Student: The target is carbon monoxide dehydrogenase subunit G from Paraburkholderia.

Target sequence: MKLTDQTILPVPPEAAWRALNDPVVLEACLPGCKALKRLDDLHFESTVQIRVGPMAATFKSNVELSDLDPPRAYTIAGMGSAGALGFAKVTARLQLEAQGNTTVLVYDADVEIGGKLMSVGSRLIQSAASKNLDEFFSALKAHVESHAL

Starting binder: PPPLSPEEKERFVRSILRFMRRFDARQQREAQEIFRAAEAAAAASDDGDDDEAEEILERVALLLILSLFLNHLVNIIVLIIIYYQLDYYANN

Tutor: All structures and binding effects here are computed estimates that experiments would have to confirm.

Student: The first step changes binder leucine 17 to valine and tyrosine 83 to phenylalanine. Leu17 grazes target Leu30 and Pro31; Tyr83 touches target Leu26.

Tutor: Predicted binding is essentially unchanged, so the start remains the reference. Val17 meets target Cys29, and Phe83 adds Leu20. The tyrosine hydroxyl seems dispensable.

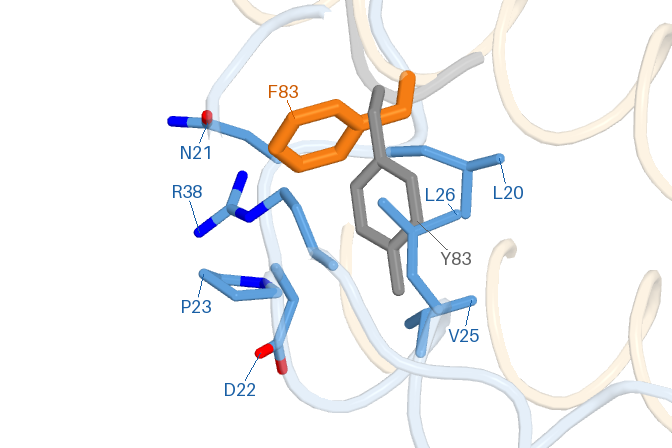
Tyrosine 83 to phenylalanine near target Leu20 and Leu26, with old side chains gray, new ones orange and target residues blue. Throughout, dashed lines are the polar contacts of just the one model drawn; the text follows the consensus of the predictions, so the two can differ.

Student: What about phenylalanine 69 to leucine, histidine 72 to aspartate and tyrosine 88 to phenylalanine? Phe69 contacts target Val48, Phe59, Gly80 and Ala88; His72 hydrogen-bonds to target Ser46; Tyr88 rests on target Pro70 and Pro71.

Tutor: This is predicted to bind far worse. Leu69 reaches only target Ile50 and Phe59, Asp72 trades the hydrogen bond for a salt bridge with Lys34, and Phe88 loses Pro71. Any of these could contribute.

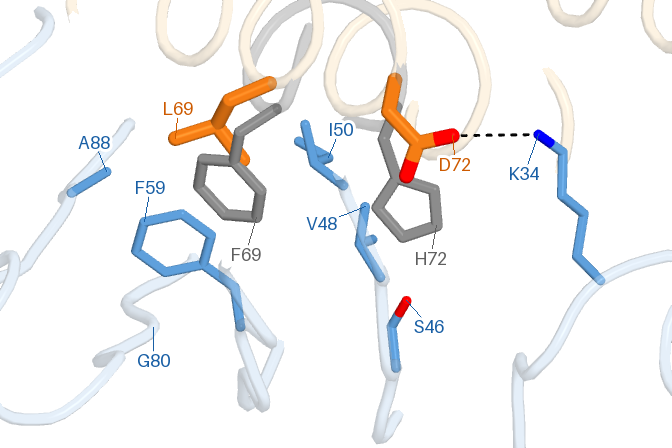
Phenylalanine 69 to leucine and histidine 72 to aspartate, with target Lys34, Ser46 and Phe59.

Student: And phenylalanine 12 to methionine, isoleucine 65 to alanine and isoleucine 81 to leucine? The originals touch, respectively, target Ala19 and Leu149; Ile50, Val52, Met55 and Phe59; and Ile76 and Leu94.

Tutor: Together they are predicted to weaken binding. Met12 keeps target Leu149 and Leu81 finds Tyr74 and Leu96, but Ala65 hardly reaches its neighbors, plausibly leaving a hydrophobic gap.

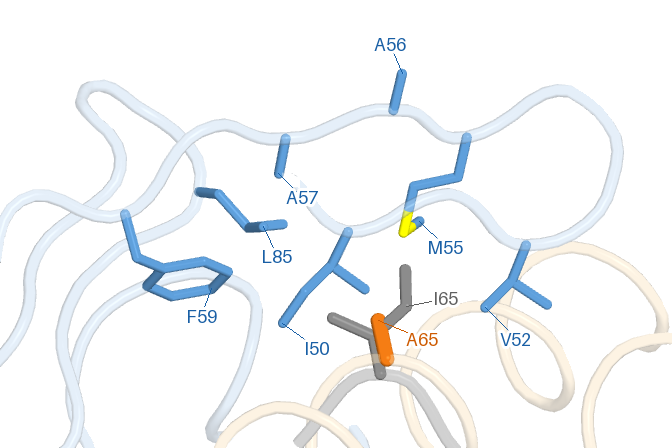
Isoleucine 65 to alanine, with target Ile50, Val52 and Met55.

Student: Next come leucine 68 to methionine, tyrosine 83 to lysine and tyrosine 89 to arginine. Leu68 touches target Ile50, Tyr83 target Leu26, and Tyr89 target Trp17 and Pro71.

Tutor: Predicted binding holds level. Met68 keeps target Ile50, Arg89 meets Glu14, and Lys83 sits near the like-charged Arg38. Neither tyrosine appears essential.

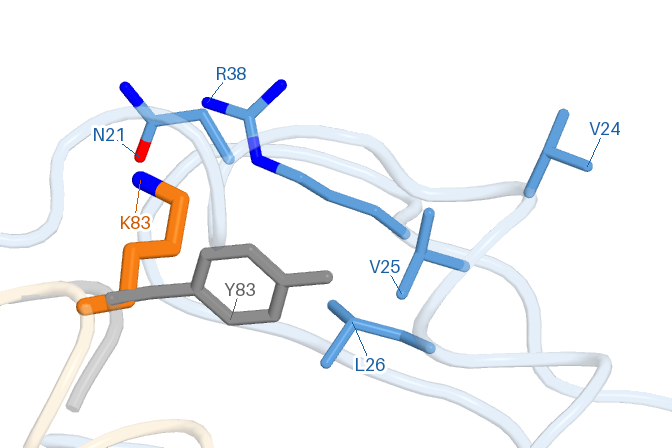
Tyrosine 83 to lysine, with target Leu26 and Arg38.

Student: How about proline 1 to lysine and valine 13 to phenylalanine, which start against target Arg18 and Asp22, respectively?

Tutor: The design is predicted to bind about as well. Lys1 brushes target Leu149, while Phe13 lies against Leu20 and Val25, extra contact that brings no evident benefit.

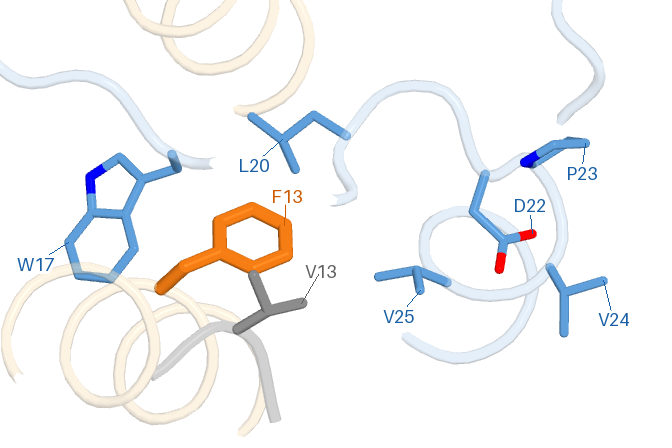
Valine 13 to phenylalanine, with target Leu20, Asp22 and Val25.

Student: Now arginine 59 to phenylalanine, leucine 68 to alanine and isoleucine 81 to leucine. Arg59 hydrogen-bonds to the backbone of target Ser119; the others touch target Ile50 and the Ile76/Leu94 pair.

Tutor: No real change is predicted. Phe59 covers target Val120 and Leu124, perhaps offsetting the lost bond, Ala68 retains Ile50, and Leu81 again meets Tyr74, Leu94 and Leu96. That makes Leu81 an unlikely cause of the earlier setback.

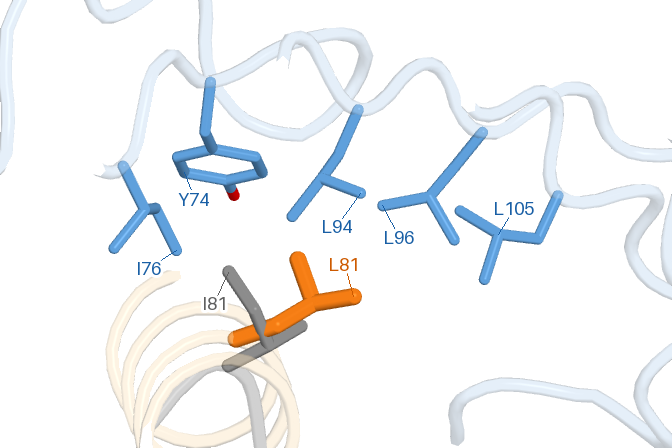
Isoleucine 81 to leucine, with target Tyr74, Leu94 and Leu96.

Student: Suppose phenylalanine 69 to leucine joins tyrosine 83 to phenylalanine. Phe69 occupies the patch around target Val48 and Phe59, and Tyr83 contacts target Leu26.

Tutor: The pair is predicted to bind worse. Phe83, now against target Leu20 and Arg38, was tolerated earlier, so suspicion falls on Leu69. It loses target Val48 and Gly80, probably covering less than the flat ring.

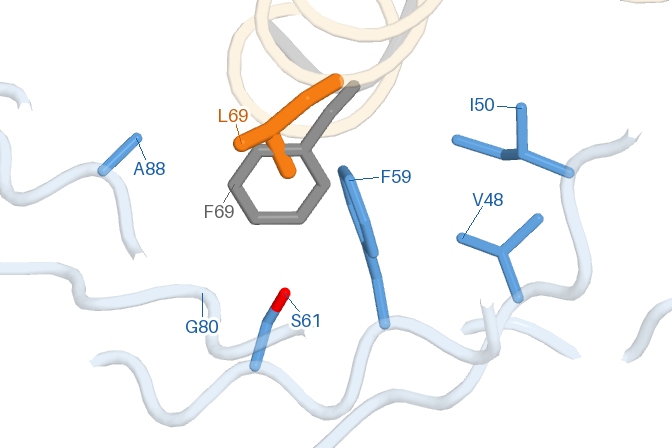
Phenylalanine 69 to leucine, with target Val48, Phe59, Gly80 and Ala88.

Student: What of glutamate 10 to alanine and valine 74 to arginine? Glu10 has no lasting contact; Val74 lies against target Leu133 and Phe136.

Tutor: These substitutions are predicted to strengthen binding, and this design becomes the reference. Arg74 keeps both contacts and hydrogen-bonds to target Asn132, which binder Ser67 releases. Arginine's nonpolar stem and polar tip may suit this mixed surface, though Ala10, grazing target Ala16, could contribute.

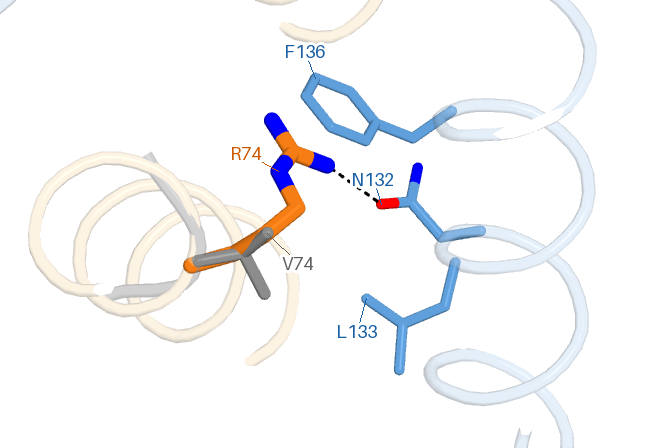
Valine 74 to arginine, with target Asn132, Leu133 and Phe136.

Student: Then arginine 11 to glutamine and phenylalanine 35 to tyrosine? Only Phe35 has steady contacts, with target Val52, Gly53 and Pro54.

Tutor: Binding is predicted to stay similar. Gln11 remains unengaged and Tyr35 keeps the same neighbors, so its hydroxyl apparently adds little.

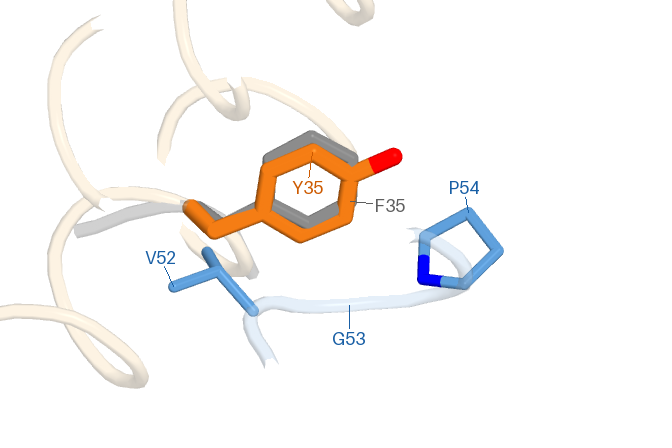
Phenylalanine 35 to tyrosine, with target Val52, Gly53 and Pro54.

Student: And isoleucine 81 to valine with alanine 90 to isoleucine? Ile81 touches target Tyr74 and Ile76; Ala90 has no regular partner.

Tutor: Predicted binding scarcely moves. Val81 exchanges target Ile76 for Leu94, and Ile90 only skims Leu9. Position 81 seems to accept various branched hydrophobic residues.

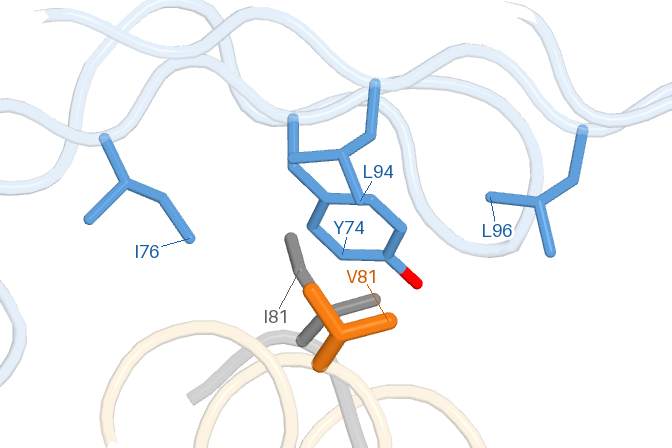
Isoleucine 81 to valine, with target Tyr74, Ile76 and Leu94.

Student: Consider leucine 63 to isoleucine and isoleucine 65 to tryptophan. Leu63 contacts target Val120, and Ile65 sits among target Ile50, Val52, Met55 and Phe59.

Tutor: That is predicted to weaken binding. Ile63 keeps its partner. Trp65 reaches further and hydrogen-bonds to the backbone of target Ile50, but binder Glu58, Ala61 and Leu62 all lose target Met55. The bulky ring may disrupt the surrounding packing.

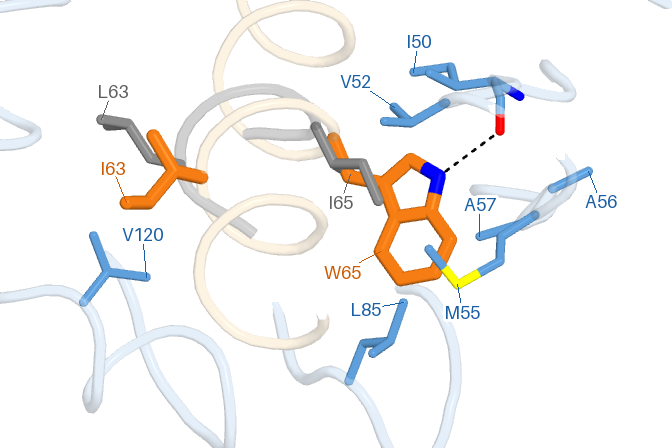
Isoleucine 65 to tryptophan and leucine 63 to isoleucine, with target Ile50, Met55 and Val120.

Student: What happens with phenylalanine 69 to methionine, leucine 73 to arginine and leucine 86 to asparagine? Phe69 fills its patch by target Phe59, Leu73 touches target Val90, and Leu86 has no steady contact.

Tutor: The design is predicted to bind much worse, and the binder shifts position. Met69 keeps target Phe59 but turns toward Ala82 and Leu117, Arg73 hydrogen-bonds to the Gly78 backbone, and Asn86 grazes Asn21. Losing the ring and putting charge beside a valine may both hurt.

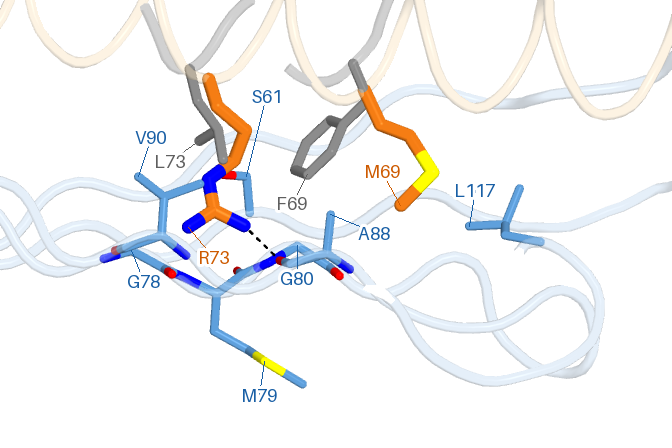
Phenylalanine 69 to methionine and leucine 73 to arginine, with target Gly78, Val90 and Leu117.

Student: Take phenylalanine 23 to tryptophan, leucine 68 to methionine and tyrosine 83 to glutamine. Phe23 touches target Glu135, Phe136 and Ala139; Leu68 target Ile50; and Tyr83 now target Trp17, with a hydrogen bond to Arg38.

Tutor: It is predicted to bind comparably. Trp23 and Met68 preserve their contacts, and Gln83 keeps only target Trp17, suggesting the hydrogen bond matters little.

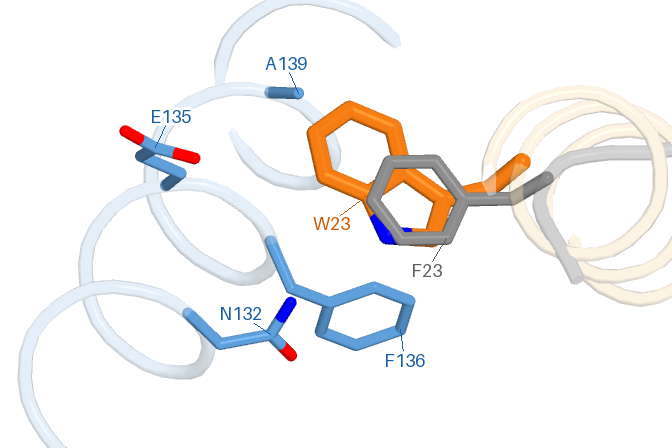
Phenylalanine 23 to tryptophan, with target Glu135, Phe136 and Ala139.

Student: How about isoleucine 81 to valine, tyrosine 84 to arginine and tyrosine 88 to tryptophan? Ile81 touches target Tyr74 and Ile76. Tyr84 contacts target Leu65, Leu68 and Tyr74 and hydrogen-bonds to the Asp41 backbone. Tyr88 covers target Pro70 and Pro71.

Tutor: This is predicted to bind better and becomes the reference. Val81 meets target Tyr74 and Leu94, as in its earlier neutral step, which points toward the other substitutions. Arg84 loses target Leu68 but keeps the backbone bond, bringing positive charge near that aspartate, while Trp88 offers the prolines a broader ring. Either could help.

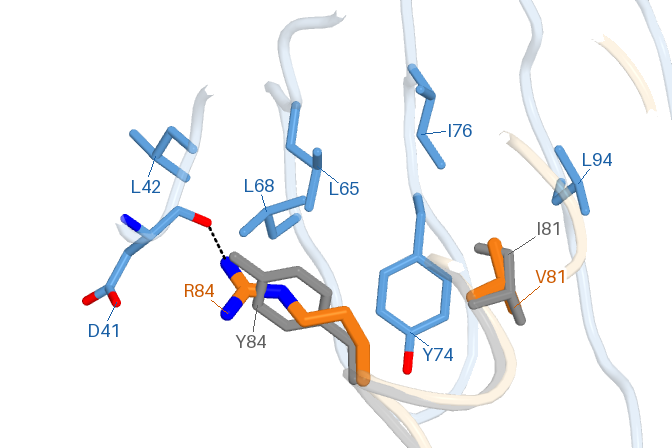
Tyrosine 84 to arginine and isoleucine 81 to valine, with target Asp41, Leu65, Tyr74 and Leu94.

Student: And aspartate 24 to arginine with serine 67 to methionine? Asp24 touches target Pro31; Ser67 just brushes target Ile125.

Tutor: Predicted binding is much the same. Arg24 stays on target Pro31. Met67 lies against target Ile125, Ala128 and Ala129, but binder Leu70 loses Ile125, perhaps an even trade.

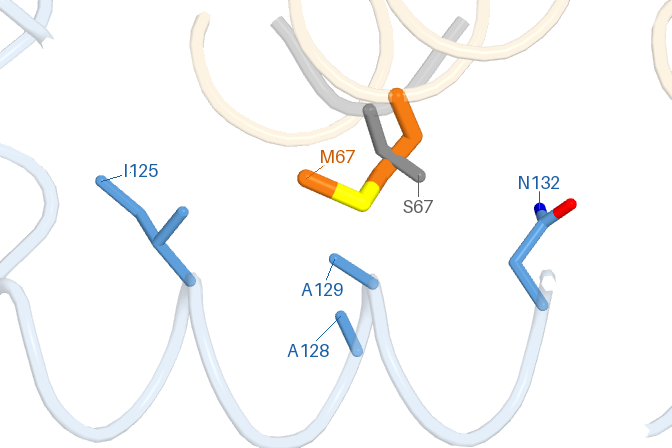
Serine 67 to methionine, with target Ile125, Ala128 and Ala129.

Student: Now phenylalanine 12 to methionine, phenylalanine 19 to isoleucine and isoleucine 76 to serine. Phe12 skims target Ala16 and Trp17, Phe19 contacts target Phe136, Ala139, Leu140 and His143, and Ile76 meets target Leu36 and Val63.

Tutor: These are predicted to weaken binding greatly. Ile19 keeps only target His143, Ser76 merely grazes Leu30, and Met12 remains marginal. Two hydrophobic anchors are probably lost, though their shares cannot be separated.

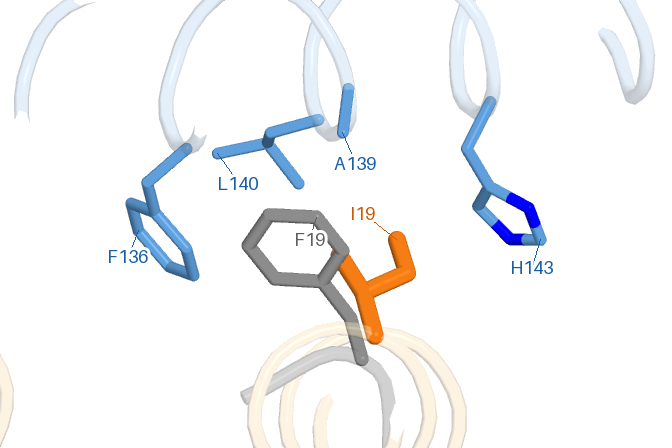
Phenylalanine 19 to isoleucine, with target Phe136, Ala139, Leu140 and His143.

Student: What about asparagine 75 to glutamine and tyrosine 83 to valine, currently against target Leu30 and Leu20, respectively?

Tutor: Little difference in binding is predicted. Gln75 moves to target Phe136, and Val83 has no lasting contact, reinforcing how permissive that position seems.

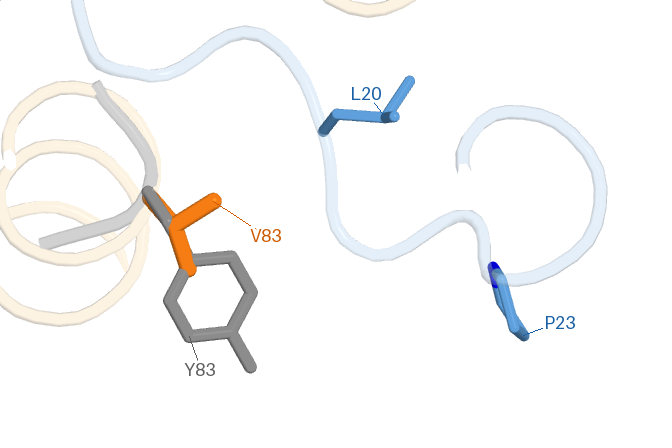
Tyrosine 83 to valine, with target Leu20 and Pro23.

Student: And leucine 62 to methionine with phenylalanine 69 to methionine? Leu62 touches target Met55 and Leu85; Phe69 covers target Val48, Phe59, Gly80 and Ala88.

Tutor: The pair is predicted to bind worse. Met62 swaps target Leu85 for Lys116, whose salt bridge with binder Glu58 disappears. Met69 again strays toward target Ala82 and Leu117. Every replacement of Phe69 accompanies weaker predicted binding, suggesting the ring matters, although it never changes alone.

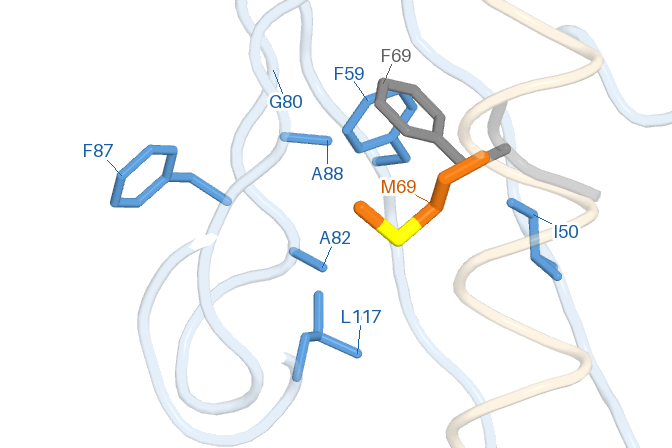
Phenylalanine 69 to methionine, with target Phe59, Ala82 and Leu117.

Student: Which design comes out best?

Tutor: The current reference, predicted to bind better than the start with a confidently modelled interface, carries Ala10, Arg74, Val81, Arg84 and Trp88: PPPLSPEEKARFVRSILRFMRRFDARQQREAQEIFRAAEAAAAASDDGDDDEAEEILERVALLLILSLFLNHLRNIIVLIVIYRQLDWYANN

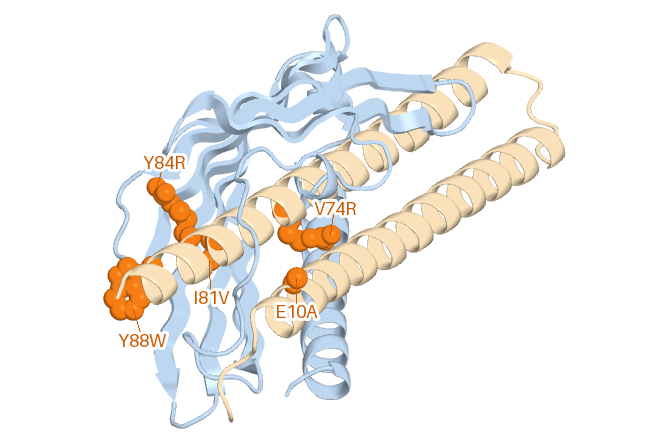
The final complex, with the target pale blue, the binder pale orange and substituted side chains as orange spheres.

Student: So what does this target want?

Tutor: The predictions favor a largely hydrophobic second binder helix, with an aromatic ring at 69 against target Val48 and Phe59, medium-sized aliphatic residues at 65, 73 and 76, and His72 beside target Ser46. The first helix adds Phe19 against target Phe136 and Leu140. They also favor arginines at 74 and 84, pairing packing with hydrogen bonds, and tryptophan at 88 over the target prolines, though these gains come from combined substitutions. Positions 68 and 83 are forgiving, and 81 accepts valine, leucine or isoleucine. The predictions argue against losing the rings at 19 or 69, alanine or tryptophan at 65, serine at 76, and charge at 72 or 73.